The surface covered on this target, a CBS domain-containing protein, combines small nonpolar side chains and exposed backbone with charged residues of both signs. A 91-residue minibinder meets it chiefly through its first helix and the strands and loops of its sheet. All structures and binding outcomes here are computed predictions, and none comes from an assay.

Target sequence: MLVEEVMTTDLVTCGADAAVRDATERMLRNRVGSVVVTDDGTPAGILTESDVLRAGYATDDPLSAIPVRKAASAPLVTVRPSATLRTATKRMRSEGVKKLVVVDGTTPEGIVTTQDIVDNYAGIRKEVHDLATDATGWSERSDRLDE

Starting binder: SEEAVASLMSFLRMSAGSELEERDDPRSKVVELSFYYNVARIEFENEEDFEAFREMVRIFRAGNRKEGLRLLREIAKRWSGVRIEYSQRLQ

Predicted structure:
């Protein structure tokens, strides 16, 4: 199963030079916990609700006075749309993140989260269980699954 | 790797160059870049890569961001043993 098959494609973005207040409004209006931060149209970072809290605490400034690039997390952690869910999971673990921006070249195509993987991994587990019930032998999971 | 270079490029883009701080340790061939609470520590095995990277950073910080990013792509094609570690600080 590929990242592009489970990712969210309705991206909410904001510019790095916009105010955190504007990015926060986008989070609230779109009911998302993060936005992709762009620099001259290129995905470069991510701003989360936790980032907003940290920036407000660290600066004690109004959200309208804090530029997004000051608050956002860098670097951006990415994955290709053609990557497997297994590859995406390994990337999340190695980088210590729960979200990856799906990028083809410099174009953001989606976001894949640990929840997206969990939701679709349960479906994969059921398919494997059904195969194992029809057959008498199990191989190791990594030998049977291409992800 | 391409993914490591892409991450470093995104770090540099977020810094805008003008907010990027640099601390170098020539003895260990380490460059530490930071802006606000974001930190990148880059360790080189050889002097040539270390100096080429420092020149790229100088160009990027001077405002020629596109050339800086282009140079990063070029020098990274030949990197060997480069290690990159990201962290965040409260202030």
């Amino acid at each position: 199963m590929l990242v592009e098959e489970v990712m969210t494609t309705d991206l909410v973005t904001c510019g790095a030079d916009a105010a955190v207040r504007d990015a926060t409004e986008r989070m609230l209006r779109n009911r998302v916990g993060s936005v992709v931060v762009t620099d001259d149209g290129t995905p470069a970072g991510i701003l989360t609700e936790s980032d907003v809290l940290r920036a407000g605490y660290a600066t004690d400034d109004p959200l309208s006075a804090i530029p997004v690039r000051k608050a956002a997390s860098a670097p951006l952690v990415t994955v290709r749309p053609s990557a497997t869910l297994r590859t995406a999971t390994k990337r999340m673990r190695s980088e210590g993140v729960k979200k990856l921006v799906v990028v083809d070249g410099t174009t953001p195509e989606g976001i894949v989260t640990t929840q997206d993987i969990v939701d679709n991994y349960a479906g994969i587990r059921k398919e494997v269980h059904d195969l194992a019930t029809d057959a008498t032998g199990w191989s190791e999971r990594s030998d049977r699954l291409d992800e | 790797s391409e993914e490591a270079v892409a991450s470093l490029m995104s770090f540099l883009r977020m810094s805008a160059g003008s907010e990027l701080e640099e601390r170098d340790d020539p003895r260990s061939k380490v460059v530490e870049l930071s802006f606000y609470y974001n930190v990148a520590r880059i360790e080189f095995e050889n002097e040539e890569d270390f100096e080429a990277f420092r020149e790229m950073v100088r160009i990027f910080r001077a405002g020629n961001r596109k050339e800086g990013l282009r140079l990063l792509r070029e020098i990274a094609k030949r990197w060997s043993g480069v290690r990159i570690e990201y962290s965040q600080r409260l202030q």

Mutated residues always belong to the binder. Each step modifies the reference, the best design so far, which stays unchanged unless a replacement is stated.

Step 1 is p.Tyr37Asp, in a loop where tyrosine packs and hydrogen-bonds with target Arg54 and Ala71. This variant's predicted binding is on par with that of the reference. Aspartate makes no lasting contact, suggesting that the tyrosine's interactions are dispensable.

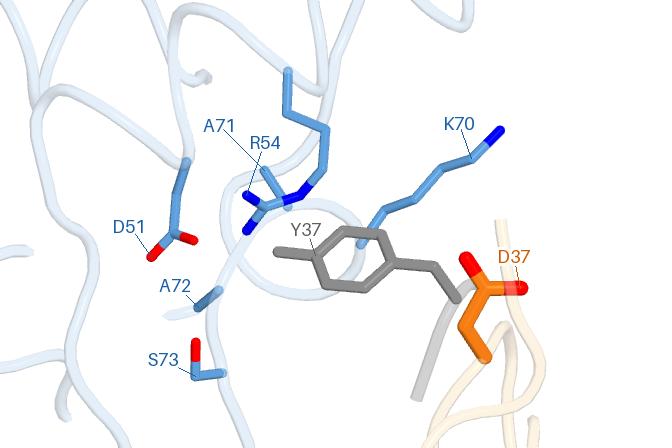
Position 37 with p.Tyr37Asp near target Arg54 and Ala71, showing the old side chain in gray, the new in orange and target residues in blue. Only one of the repeated predictions is pictured each time, with dashes for its possible hydrogen bonds; the description keeps to bonds found in a majority of the models.

Step 2 combines p.Glu3Val, p.Tyr36Met and p.Gln88Leu. The original residues respectively touch target Arg91, pack against target Arg69 and Lys70, and hydrogen-bond to target Arg54. The mutant's predicted binding is greatly diminished. Val3 only grazes Arg91, Met36 keeps just Lys70, and Leu88 loses contact. Any of these losses could contribute.

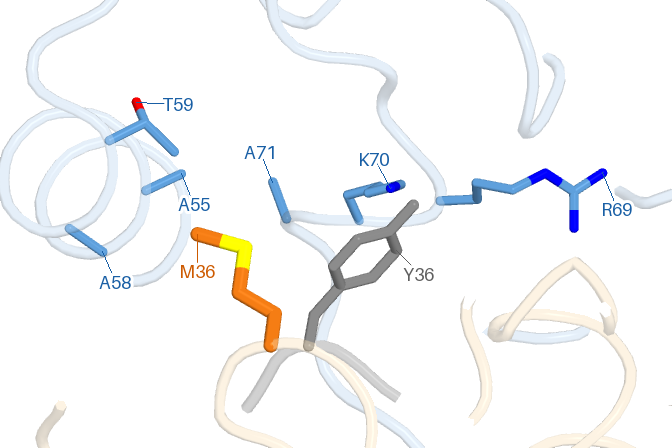
Mutation p.Tyr36Met beside target Arg69 and Lys70.

Step 3, p.Arg65Gln, alters a third-helix residue that forms a salt bridge with target Asp39. Versus the reference, it is predicted to bind worse. Neutral glutamine makes no stable contact, so the charge pair probably matters.

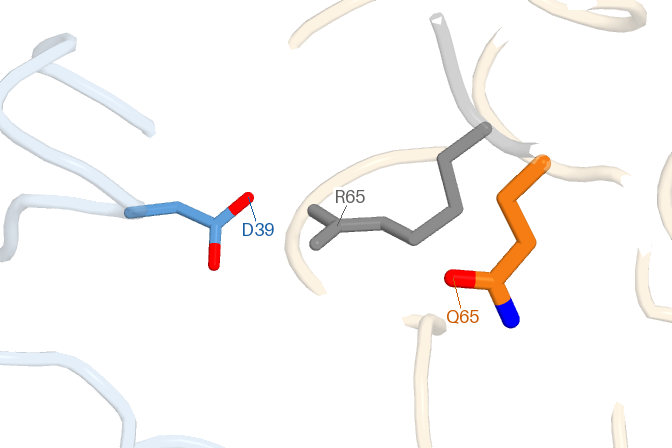
Mutation p.Arg65Gln with target Asp39.

Step 4 joins p.Glu3Asp, p.Arg13Lys and p.Leu90Val. Glu3 touches target Arg91, Leu90 has no regular partner, and first-helix Arg13 lies across target Thr42 and Ala44 while pairing with Asp39. Binding is computed to be weaker than that of the reference. Asp3 and Val90 make no lasting contact. Lys13 hydrogen-bonds to Thr42 but loses the salt bridge and Ala44, so positive charge alone may not replace arginine's reach and flat tip.

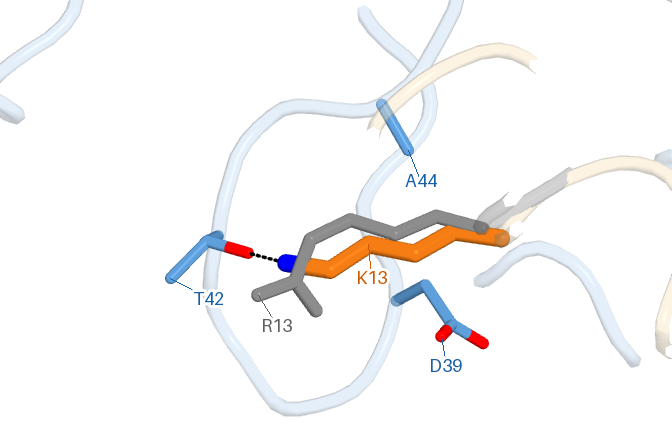
Mutation p.Arg13Lys among target Asp39, Thr42 and Ala44.

Step 5, p.Glu19Asp, shortens a loop residue with no steady hold on the target. Predicted binding is enhanced, and this mutant becomes the reference. Asp19 only brushes target Arg69, but binder Ser15 gains a backbone hydrogen bond to that residue. The shorter acid may help the loop settle.

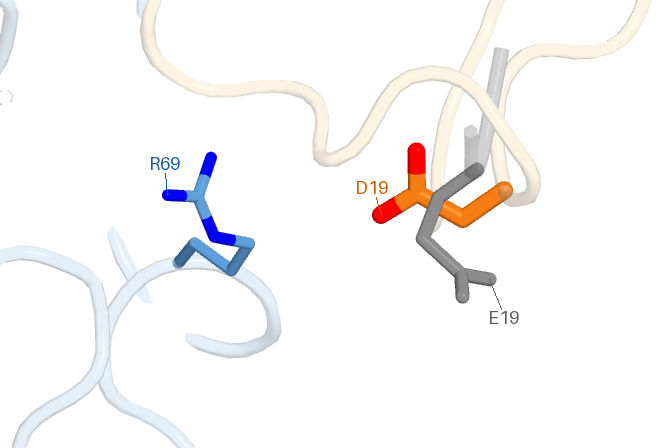
Mutation p.Glu19Asp near target Arg69.

Step 6 makes p.Phe11Leu, p.Arg13His and p.Tyr37Trp. Phe11 covers target Ala74 and Pro75, Arg13 pairs with target Asp39, and Tyr37 rests on target Arg54. Against the reference, the variant is expected to bind worse. Trp37 keeps its contact, whereas Leu11 loses Ala74 and His13 trades the salt bridge for a hydrogen bond. The smaller helix residues are plausible, but untested individually, as causes.

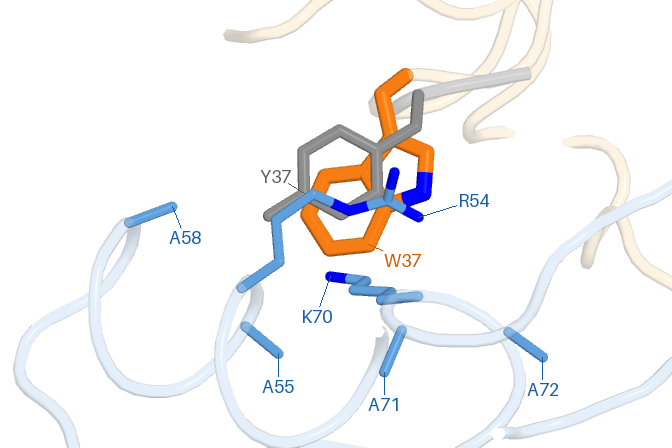
Mutation p.Tyr37Trp beside target Arg54 and Ala71.

Step 7 brings p.Asp19Gly, p.Phe35Trp and p.Asn38Met. Asp19 and Phe35 graze target Arg69, while Asn38, in the third strand, hydrogen-bonds to the backbone of target Ala72 and Ala74. Modelled binding is far weaker than that of the reference. Gly19 loses contact, Trp35 presses on Arg69, and Met38 merely packs against Ala74. Methionine cannot reproduce an amide's hydrogen bonds, though the other mutations may also cost.

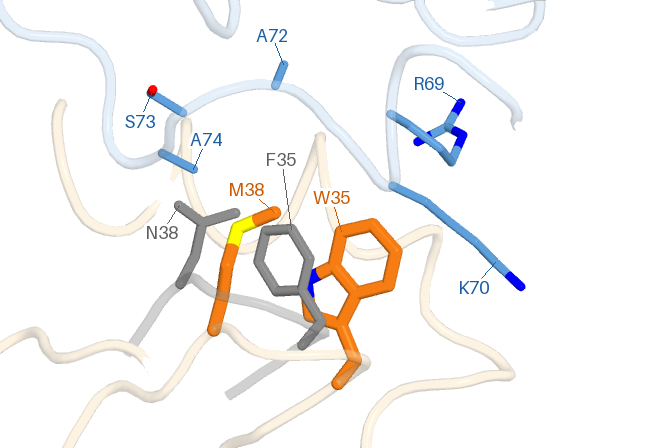
Mutations p.Asn38Met and p.Phe35Trp with target Arg69, Ala72 and Ala74.

Step 8 comprises p.Phe11Ile, p.Met14Tyr and p.Ala16Arg. Phe11 covers target Ala74 and Pro75, Met14 nestles among target Val37, Ala44, Gly45, Arg69 and Ala74, and Ala16 touches Arg69. Predicted binding is sharply diminished. The binder shifts, Ile11 loses Pro75, and Tyr14 exchanges several nonpolar contacts for bonds to target backbone. Arg16 pairs with target Asp17 and Asp39 but approaches the like charge of Arg69. The new polar contacts apparently cannot offset the altered fit.

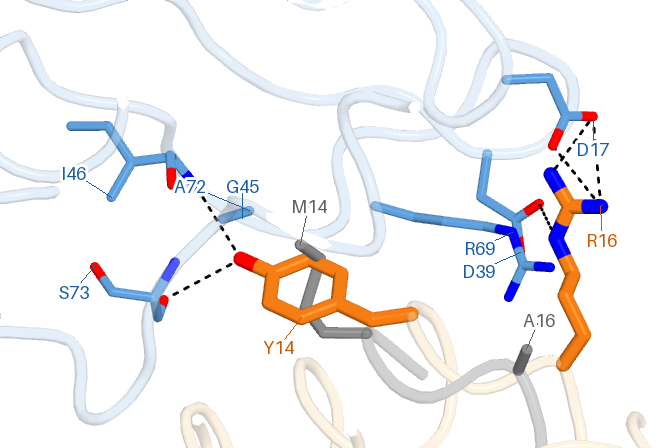
Mutations p.Met14Tyr and p.Ala16Arg near target Asp17, Asp39, Arg69 and Ser73.

Step 9 introduces p.Met14Leu, p.Tyr37Ile and p.Gln88Lys. Met14 occupies the patch around target Val37 and Ala74, Tyr37 rests on target Arg54, and fourth-strand Gln88 hydrogen-bonds to target Arg54 and Ser73. Versus the reference, the variant is predicted to bind better, and all three mutations are carried forward. Leu14 keeps target Val37, Arg69 and Ala74 and adds Ala72 and Ser73, while Ile37 makes only glancing contact. Lys88 lies against Ser73 and bonds to the Ala74 backbone. Closer engagement of this target loop may explain the gain, which no single mutation can claim.

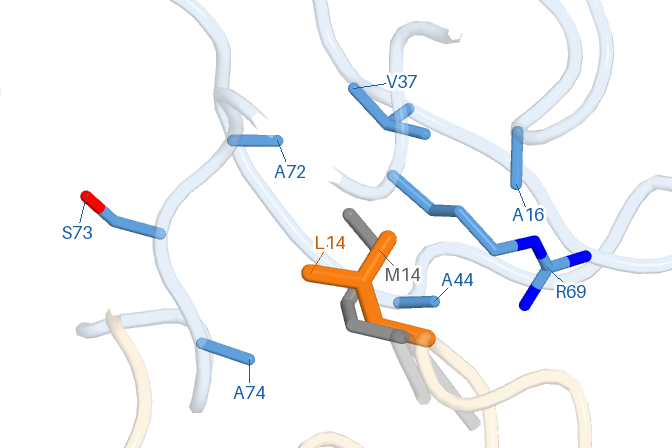
Mutation p.Met14Leu among target Val37, Arg69, Ala72, Ser73 and Ala74.

Step 10 combines p.Glu3Arg, p.Ala16Pro and p.Tyr36Gly. Glu3 now has no regular partner, Ala16 touches target Arg69, and Tyr36 spans target Arg69 and Lys70. This variant's computed binding is weaker than that of the reference. Arg3 meets the like charge of target Arg91, and Pro16 and Gly36 make only faint contact. Repulsion and lost packing may both count.

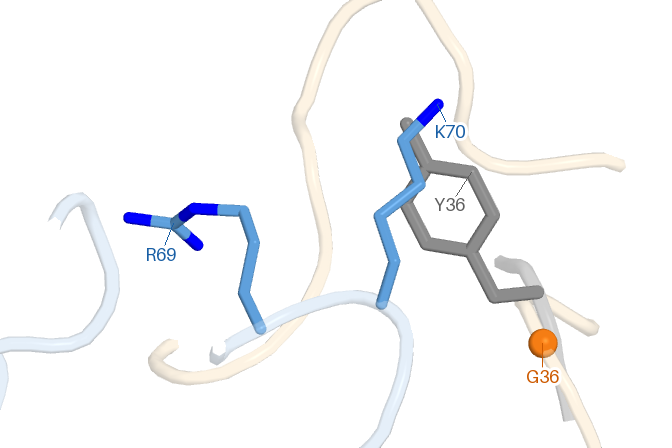
Mutation p.Tyr36Gly beside target Arg69 and Lys70.

Step 11 applies p.Asn38Thr, p.Lys88Pro and p.Gln91Thr. Asn38 and Lys88 both bond to the backbone of target Ala74, and the terminal Gln91 brushes target Ala58. The mutant's expected binding is greatly diminished. Thr38 scarcely reaches Ala74, and the other two make no stable contact. The hold on that backbone is lost, and proline may also distort the strand.

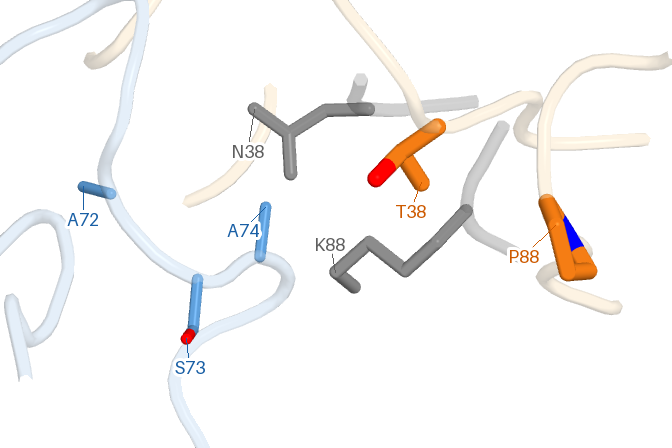
Mutations p.Asn38Thr and p.Lys88Pro with target Ala72, Ser73 and Ala74.

Step 12 makes p.Ser10Leu, p.Leu14Pro and p.Lys66Tyr. Ser10 bonds to the backbone of target Ala44 and Leu76, Leu14 fills its nonpolar patch, and Lys66 grazes target Asp40. Relative to the reference, the variant is predicted to bind far worse. Tyr66 gains a hydrogen bond to target Asp39, but Leu10 has no hydroxyl for the backbone bonds, and Pro14 packs only against Ala44. Proline could also disturb the helix end.

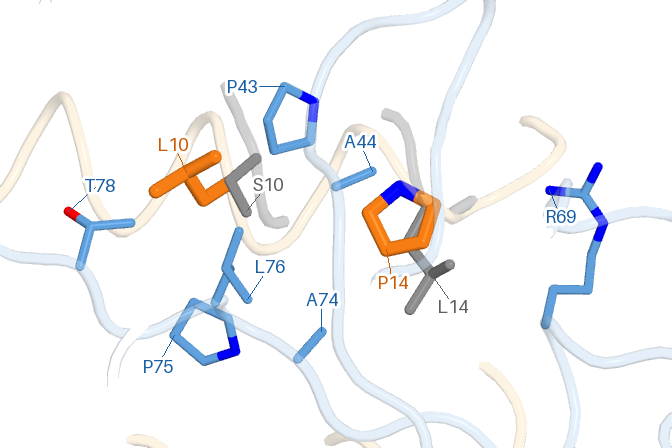
Mutations p.Leu14Pro and p.Ser10Leu near target Ala44, Arg69 and Leu76.

Step 13, p.Tyr86Ile, replaces a fourth-strand ring that rests on target Pro75. Its modelled binding is much weaker than that of the reference. Isoleucine still touches Pro75, but binder Phe11 no longer does. Aromatic faces pack well against proline, and the tyrosine may also position that phenylalanine.

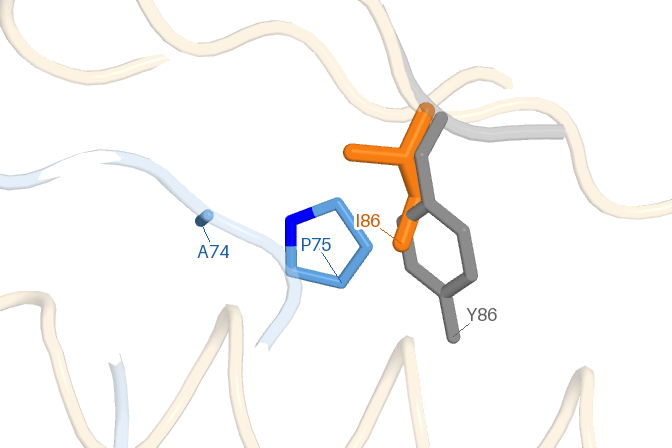
Mutation p.Tyr86Ile with target Ala74 and Pro75.

Step 14 tests p.Phe35Trp alone, where second-strand phenylalanine lightly touches target Arg69 and Ala74. Predicted binding is strongly diminished. Tryptophan packs on Ala74 and bonds to the Arg69 backbone, gains that do not explain the result. Its bulk may displace the first helix, and may have contributed in step 7 too.

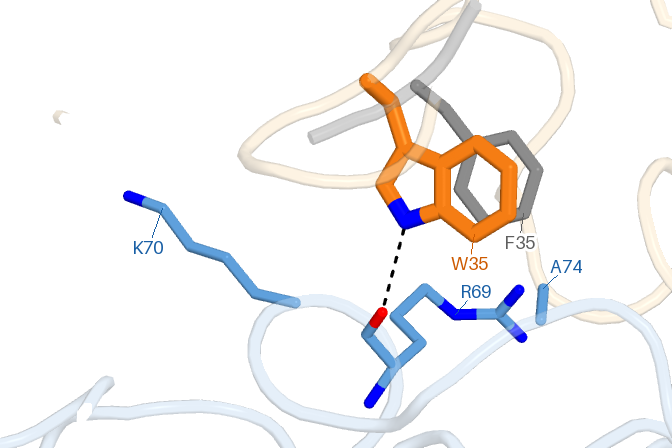
Mutation p.Phe35Trp near target Arg69, Lys70 and Ala74.

Step 15, p.Ser7Ile, enlarges a first-helix residue lying against target Pro75. Versus the reference, it is expected to bind worse. Isoleucine keeps that contact, while binder Ser10 and Arg13 lose contacts with target Ala44. Crowding is possible, although the same Ser10 loss accompanies several unrelated mutations.

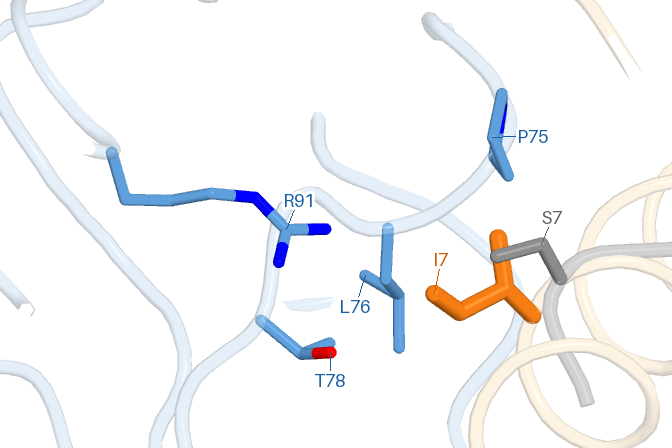
Mutation p.Ser7Ile beside target Pro75 and Leu76.

Step 16, p.Tyr36Glu, puts an acid in place of the loop tyrosine spanning target Arg69 and Lys70. Computed binding is far weaker than that of the reference. Glutamate touches only Lys70 and forms no salt bridge. Methionine and glycine also lost Arg69, suggesting that these long basic side chains are better met by a broad ring.

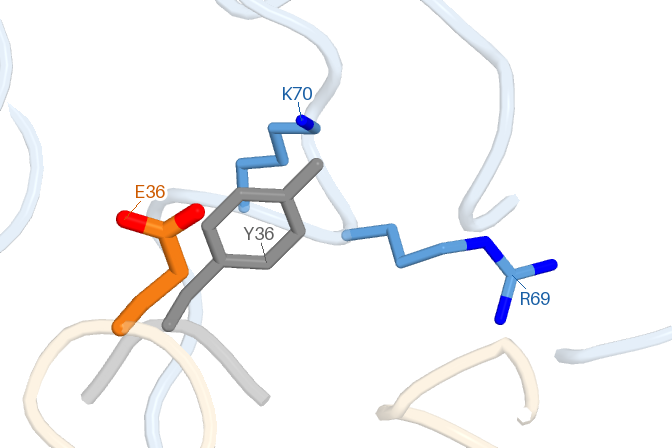
Mutation p.Tyr36Glu with target Arg69 and Lys70.

Step 17, p.Asn38Arg, replaces the amide bonded to the backbone of target Ala72 and Ala74. The mutant's predicted binding is diminished. Arginine bonds instead to the backbone of target Arg69, Lys70 and Ala72, while binder Phe11 and Tyr36 lose packing. Like methionine and threonine, it misses the Ala74 bond, so asparagine's geometry probably matters.

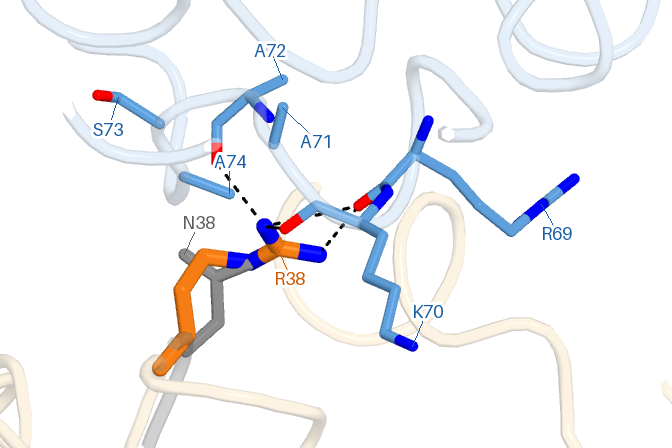
Mutation p.Asn38Arg along target Arg69, Lys70, Ala72 and Ala74.

The best design overall comes from step 9 and carries p.Met14Leu, p.Glu19Asp, p.Tyr37Ile and p.Gln88Lys. It is predicted to bind far better than the starting binder, with a confidently modelled interface.

Final binder: SEEAVASLMSFLRLSAGSDLEERDDPRSKVVELSFYINVARIEFENEEDFEAFREMVRIFRAGNRKEGLRLLREIAKRWSGVRIEYSKRLQ

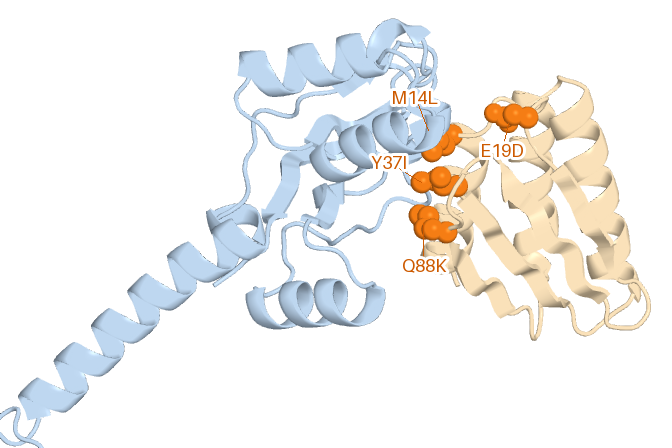
The final complex, with the target pale blue, the binder pale orange and side chains that differ from the start as orange spheres.

The predictions favor a binder that closely follows the target from Arg69 to Leu76. On the binder, that means aromatic rings at 86 and probably 11 against target Pro75, tyrosine at 36 across target Arg69 and Lys70, and asparagine at 38 for the exposed backbone. Arginine at 65, and probably 13, suits target Asp39, while serine suits position 7 and probably 10. Aspartate is preferred to glutamate at 19. Leucine at 14 and lysine at 88 are supported only together with isoleucine at 37, a position that appears tolerant.

The predictions disfavor added bulk at binder positions 7 and 35, loss of the rings at 36 and 86, and, less certainly, prolines in the contacting helix or strand and positive charges beside the target's arginines. Extra hydrogen bonds seem a poor trade when they disturb the existing packing.